Client: The target is fibronectin binding protein A from Bacillota.

Target sequence: MILVGKNNKQNDYLTNKLARNQELWFHVKDLPGSHVVIQSTEPDETSIQEAAMIAAYYSKARLSGSVPVDATLVKNVKKPNGSKPGYVIYDNQTTYFTTPDEDTVLKLREA

Starting nanobody, numbered sequentially rather than by an antibody scheme: QVQLQESGGGLVQAGGSLRLSCAAAGRTNTIAYIGWFRQAPGKEREFVGTMLPVLSRTYYADSVKGRFIISRDNAKNTVYLQMNSLKPEDTAVYYCAATLRFSRRPESYQYWGQGTQVTVSS

A model of the two together, with the target as the first chain:
């Protein structure tokens, strides 16, 4: 199950309340975008590729041909005290390059 | 643009231990899997084990499970292969390899070190 926050309140809830420490978290590098979490501690390779592409699709880089997406464990994602909903800092990320594909995203949303 | 450099090979008696190092340089934060392969003379190169850095998840060939341990030091961009309870059949050139693809298949590995010789005497 891949979960996507569609606004600042959903991103905040997803990342800081719903997601588990050992689950994988995705976000486009250095641009506004959705928080994406895979609800599994043992995601398969296809799920990782799909989550990275989904994060690229729901970001300000949606129309780019090659989008850097950061991935890290939820335990490495922190909300600084007093920050607005959805704002986080993170480390220990791996950066994946992906191309957003609307048709693939729409198929995954229906499933 | 990833460069890999192995070190730590040598001669060791059966039952002994040896630790190999793989120093990674370049765009190392784009590595999906980094791990180890080996090739004995006259044999095909075989998978030993690999690590998925983002999850710190390791995977091993059956022939080395329980004896070999992969670890890493993020500060040094270095991956280690700790080899314990070594057997003569572990004798091979050991290669560090990395891929940017989300696949552990041997053919997906794109970057390779030059290899380091491990010789286990009986």
């Amino acid at each position: 199950m891949i979960l996507v926050g569609k606004n600042n309140k959903q991103n905040d809830y997803l990342t800081n309340k719903l997601a588990r420490n050992q689950e994988l978290w995705f976000h486009v590098k250095d641009l506004p975008g959705s928080h994406v979490v895979i609800q599994s501690t043992e995601p398969d390779e296809t799920s990782i590729q799909e989550a990275a592409m989904i994060a690229a699709y729901y970001s300000k880089a949606r129309l780019s041909g090659s989008v850097p997406v950061d991935a890290t464990l939820v335990k490495n994602v922190k909300k600084p005290n007093g920050s607005k909903p959805g704002y986080v800092i993170y480390d220990n990320q791996t950066t994946y390059f992906t191309t957003p594909d609307e048709d693939t995203v729409l198929k995954l949303r229906e499933a | 643009q990833v460069q890999l450099q192995e070190s730590g090979g040598g001669l060791v008696q059966a039952g002994g231990s040896l630790r190999l190092s793989c120093a990674a340089a370049g765009r190392t934060n784009t590595i999906a899997y980094i791990g180890w392969f080996r090739q004995a003379p006259g044999k095909e190169r075989e998978f030993v084990g690999t690590m998925l850095p983002v999850l710190s998840r390791t995977y091993y060939a059956d022939s080395v499970k329980g004896r070999f341990i992969i670890s890493r030091d993020n500060a040094k961009n270095t991956v280690y292969l700790q080899m314990n309870s070594l057997k003569p059949e572990d004798t091979a050139v050991y290669y560090c390899a990395a891929t940017l693809r989300f696949s552990r298949r041997p053919e997906s590995y794109q970057y390779w070190g030059q290899g380091t010789q491990v010789t286990v005497s009986s």

Consultant: All structures and outcomes discussed here are computed predictions, not measurements.

Client: What does S103A/R104Q do? In the binder's CDR3, S103 grazes target E45, while R104 makes a salt bridge and a backbone hydrogen bond to it.

Consultant: It ranks far lower than the start, with no reliable pose. Glutamine is neutral, so losing the charge pair is a plausible cause, though S103A may contribute.

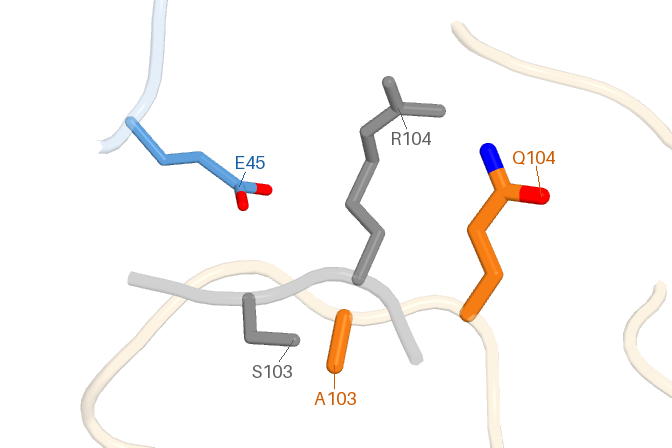
S103A/R104Q is overlaid on the parent's pose near E45, with old side chains gray, new ones orange and target residues blue. Here and below, any dashes link polar atoms that lie close in one sampled model; the text follows the consensus of the predictions, so the two can differ.

Client: And Y33G/F102M? Y33 in CDR1 hydrogen-bonds to target E45, and F102 in CDR3 lies against the target's E45, I48, Q49 and Y96.

Consultant: This mutant is far inferior by the score and cannot be placed confidently. Removing two aromatic rings probably costs too much contact surface.

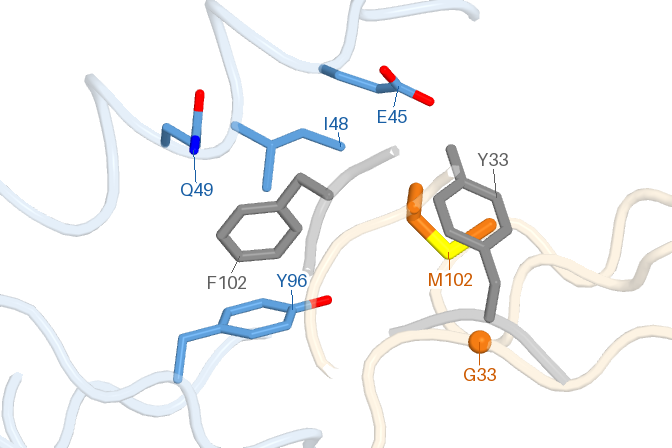
Y33G/F102M is overlaid on the parent's pose beside target E45, I48, Q49 and Y96.

Client: What about P53T/L55M in CDR2? P53 has no stable contact, and L55 rests on target L24 and P43.

Consultant: It ranks higher and becomes the parent. M55 keeps both contacts and reaches target L73, perhaps because methionine is longer and more flexible. T53 brushes target T94, and binder A32 now meets target Y96.

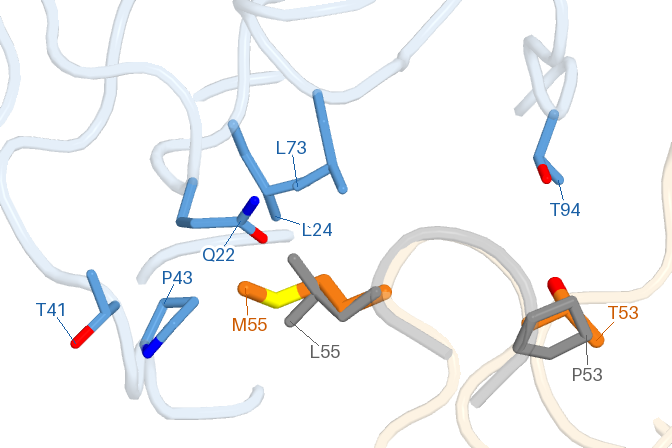
P53T/L55M is shown with target L24, P43, L73 and T94.

Client: How does R57L/R104Y fare? R57 in CDR2 hydrogen-bonds to the target's T41 backbone and touches E42; R104 pairs with target E45.

Consultant: It ranks far lower, without a dependable pose. Two positive charges vanish beside target glutamates, which likely hurts.

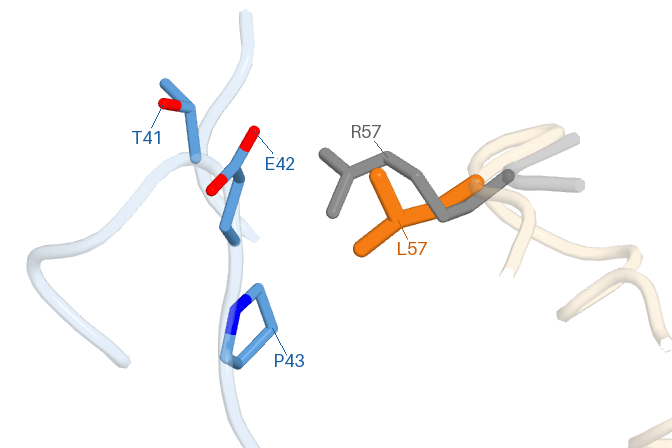
R57L is shown near target T41, E42 and P43.

Client: And V54P? This CDR2 valine sits against target strand residues L24, A71, T94 and Y96.

Consultant: The mutant is inferior by the score. P54 keeps all but Y96, and neighbouring M55 loses target L24 and L73. Binder T53 and R57 gain hydrogen bonds, but proline may bend the loop away from its nonpolar contacts.

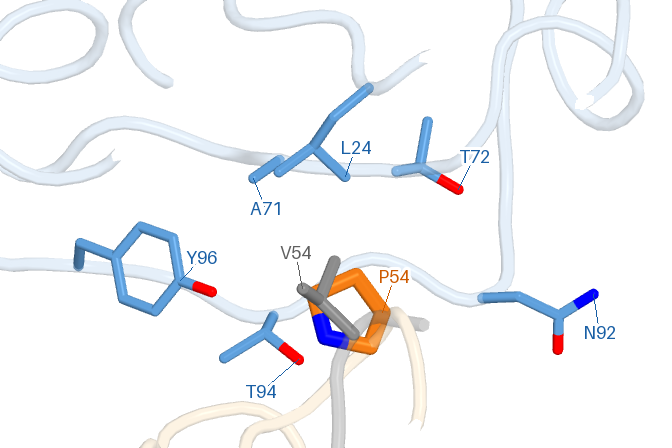
V54P appears among target L24, A71, T94 and Y96.

Client: What of V54W/S103H, changing that valine and the serine beside target E45?

Consultant: The pair ranks far lower, and no trustworthy complex emerges. Tryptophan may be too bulky for the valine's site, though the histidine's effect is not separated.

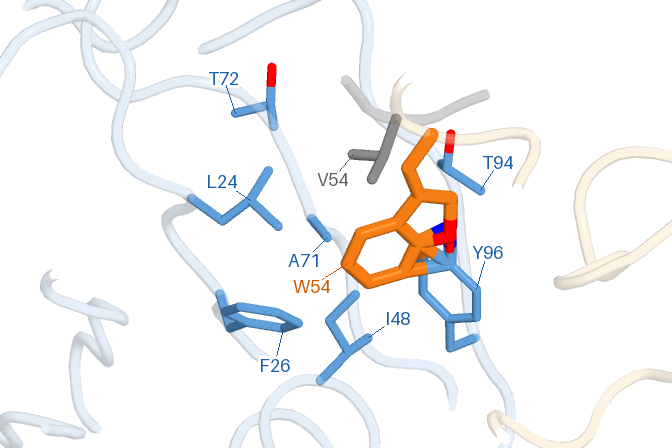
V54W is drawn with target L24, F26, I48, A71 and Y96.

Client: And F102L? The ring contacts target I48, Q49 and Y96, and the residue's backbone hydrogen-bonds to Q49.

Consultant: Leucine is superior by the score and is carried forward. It keeps those contacts, while binder R57 gains hydrogen bonds to the target backbone at E42 and P43. A smaller side chain may let the binder settle more comfortably against the helix.

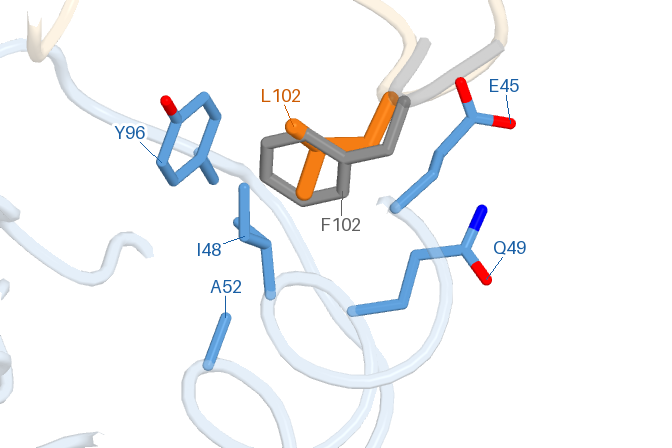
F102L is shown against target I48, Q49 and Y96.

Client: What happens with V54A/L102P? V54 now touches target L24, A71 and T94; L102 touches target I48, Q49 and Y96.

Consultant: It ranks far lower and has no convincing placement. Alanine offers less nonpolar surface, and proline restricts the backbone and lacks an amide hydrogen. Either could be responsible.

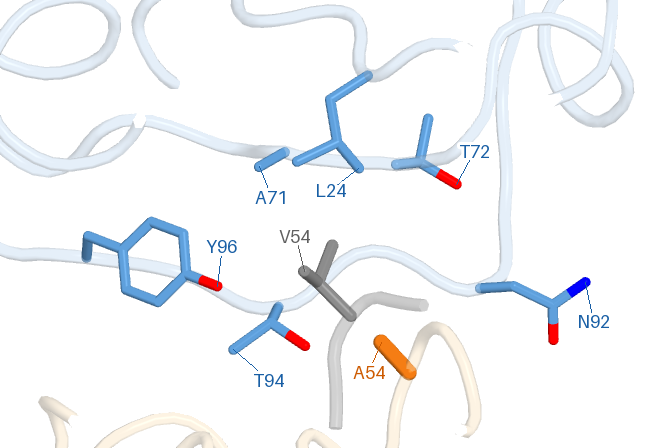
V54A is overlaid on the parent's pose near target L24, A71 and T94.

Client: And A32V/T53H? A32 in CDR1 touches target Y96, and T53 now hydrogen-bonds to target T94.

Consultant: By the score, it is inferior. V32 still meets Y96, but H53 only grazes T94, and binder L102 loses its Y96 contact and its hydrogen bond to target Q49. The larger residues may displace the loops.

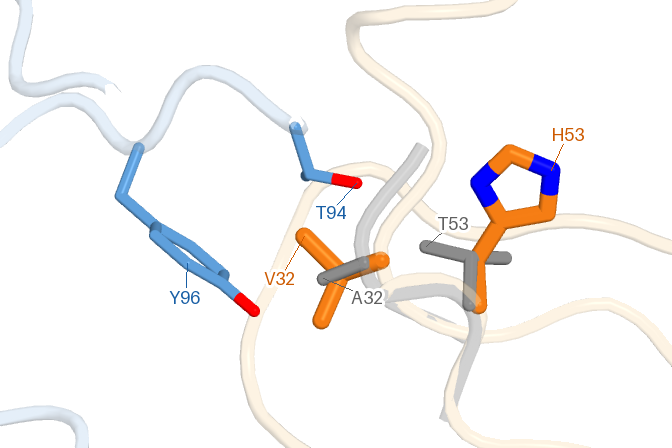
A32V/T53H appears beside target T94 and Y96.

Client: How does V54P do in the current parent, where valine contacts target L24, A71 and T94?

Consultant: It ranks lower here too. P54 loses A71, although binder T30 and T53 gain contacts with target F97 and Y96. Valine's shape seems to suit this site better.

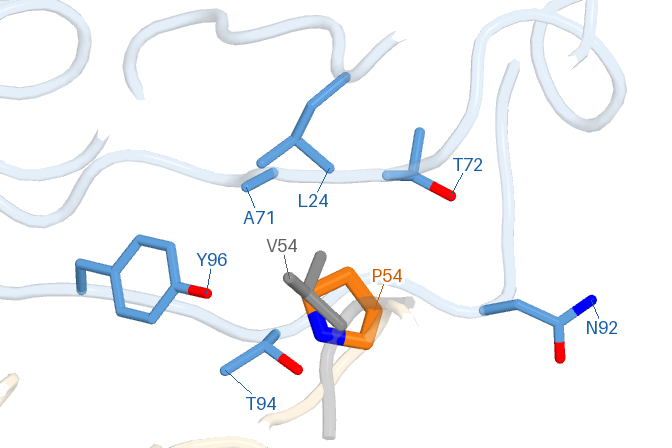
V54P is shown with target L24, A71, T94 and Y96.

Client: What about L102T, at the leucine against target I48, Q49 and Y96?

Consultant: It ranks about level, so the parent keeps leucine. T102 still touches I48 and Y96 and adds a side-chain hydrogen bond to Q49, while binder Y33 and R57 lose hydrogen bonds. The gains and losses may cancel.

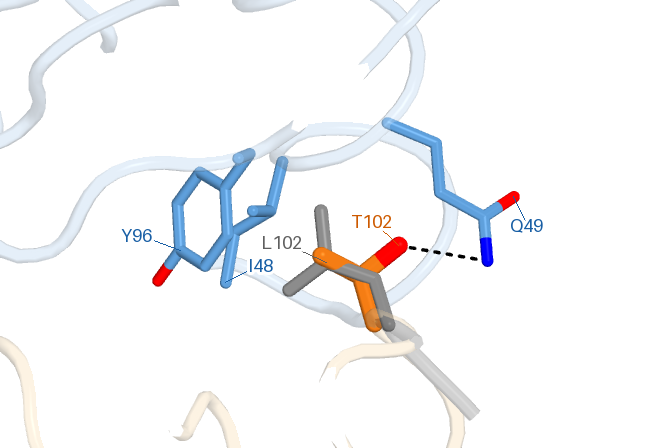
L102T is drawn beside target I48, Q49 and Y96.

Client: And A32M/Y33G? A32 rests on target Y96, and Y33 hydrogen-bonds to target E45.

Consultant: This one is far inferior by the score, with no reliable pose. Methionine may crowd Y96, and glycine may loosen CDR1. Y33G has come only in pairs, so its own cost is uncertain.

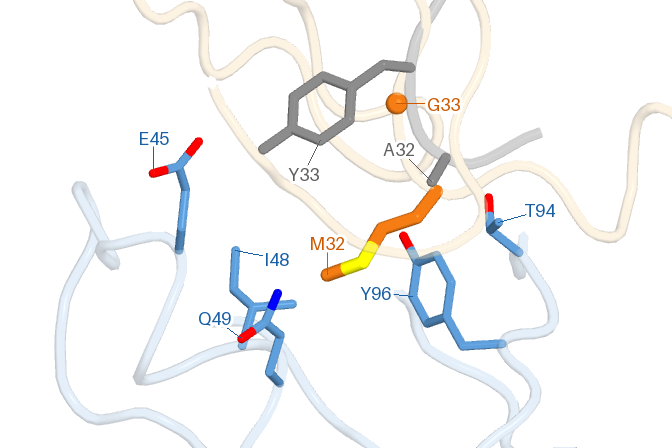
A32M/Y33G is shown near target E45, I48 and Y96.

Client: How does V54W/L102Q compare? V54 lies against target L24, A71 and T94, and L102 against target I48, Q49 and Y96.

Consultant: It ranks far lower than the parent, and its position on the target is uncertain. Tryptophan may overfill the valine's site, and glutamine may fit poorly between I48 and Y96, but the two effects cannot be separated.

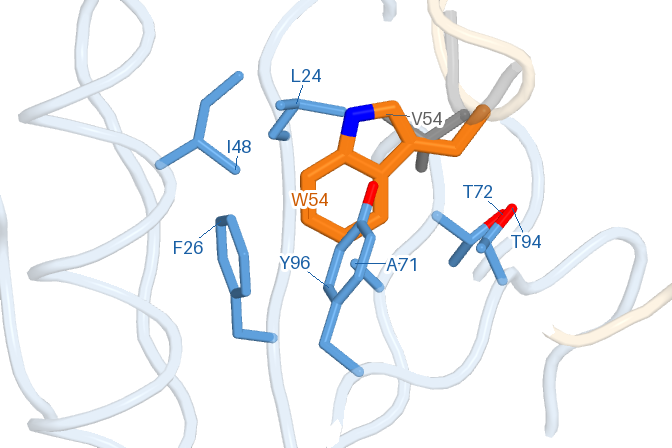
V54W is overlaid on the parent's pose among target L24, F26, I48, A71, T94 and Y96.

Client: What does T30S/M55L give? T30 in CDR1 skims target T94, T95 and F97; M55 touches target L24, P43 and L73.

Consultant: It ranks lower. S30 makes the same light contacts, but L55 misses L73, and binder T53 and R57 each lose a hydrogen bond. This supports the value of methionine's reach without isolating it.

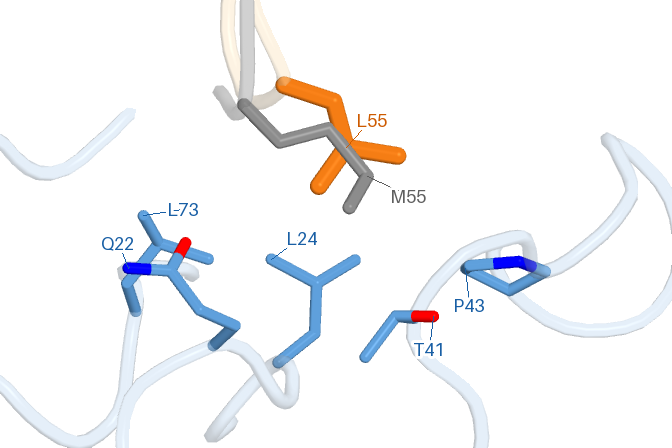
M55L is drawn beside target L24, P43 and L73.

Client: And L52F/R104K? L52 in CDR2 only brushes target I48 and Y96, and R104 forms the salt bridge with target E45.

Consultant: The mutant is superior by the score and becomes the parent. F52 lies against target L24 and I48, and binder V54 adds target T72. K104 preserves both the salt bridge and the backbone hydrogen bond. The ring plausibly fills spare nonpolar space, though lysine may share the credit.

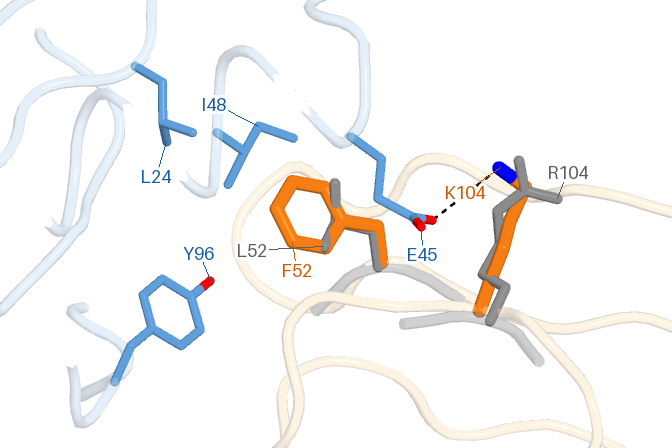
L52F/R104K appears with target L24, E45, I48 and Y96.

Client: How about V54L? The valine now contacts target L24, A71, T72 and T94.

Consultant: Leucine ranks lower. It trades T94 for target Y96, while binder F52 loses L24 and M55 loses target L73. Its extra bulk probably pushes these neighbours aside.

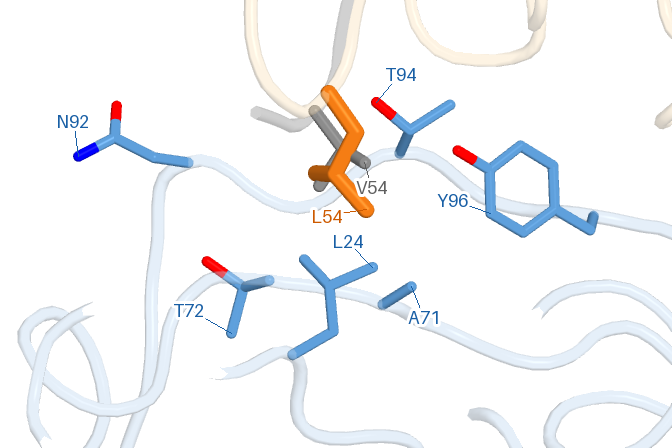
V54L is shown among target L24, A71, T72, T94 and Y96.

Client: And F52S/L102I? F52 covers target L24 and I48, and L102 meets target I48, Q49 and Y96.

Consultant: It ranks far lower and cannot be placed with confidence. Serine gives up the ring's nonpolar surface, and isoleucine branches differently from leucine; either may matter.

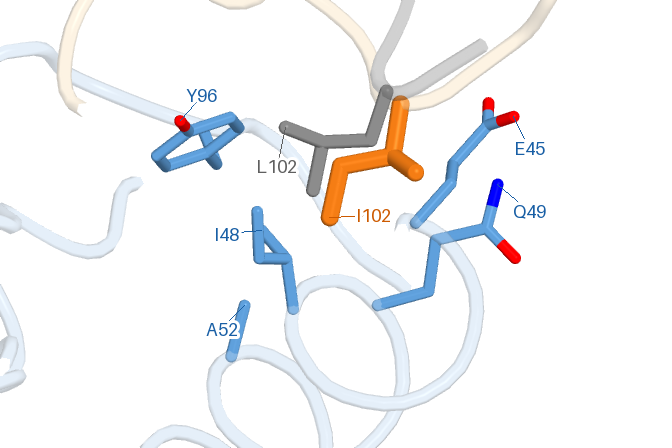
L102I is drawn near target I48, Q49 and Y96.

Client: Which design is best overall?

Consultant: The one carrying L52F/P53T/L55M/F102L/R104K, which ranks far higher than the start and has a confidently predicted interface.

Its sequence: QVQLQESGGGLVQAGGSLRLSCAAAGRTNTIAYIGWFRQAPGKEREFVGTMFTVMSRTYYADSVKGRFIISRDNAKNTVYLQMNSLKPEDTAVYYCAATLRLSKRPESYQYWGQGTQVTVSS

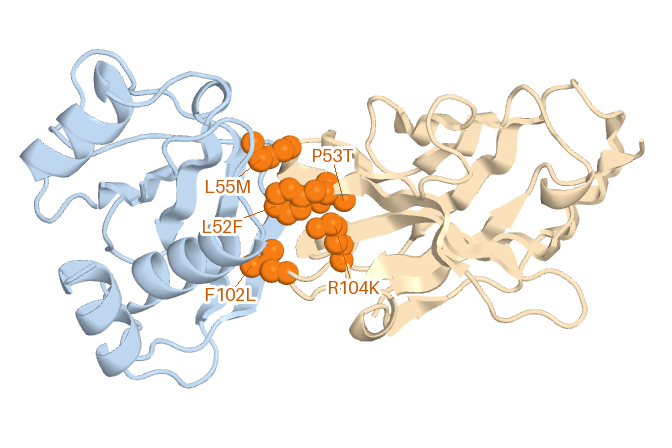
The final complex shows the target pale blue, the binder pale orange and the substituted side chains as orange spheres.

Client: What does this target want from a binder?

Consultant: The predictions favor a fitted nonpolar CDR2 around target L24: an aromatic ring at binder position 52, valine at 54 and methionine at 55. In CDR3, they favor leucine at 102 against target I48, Q49 and Y96, with threonine about equal, and a positive charge at 104 for target E45. Binder R57 pairs with target E42, small A32 meets target Y96, and N29 bonds backbone to backbone with target T95.

They disfavor proline or leucine at 54. On the weaker evidence of paired substitutions, they also argue against alanine or tryptophan there, enlarging 32, glycine at 33, serine at 52 and neutralizing 57 or 104.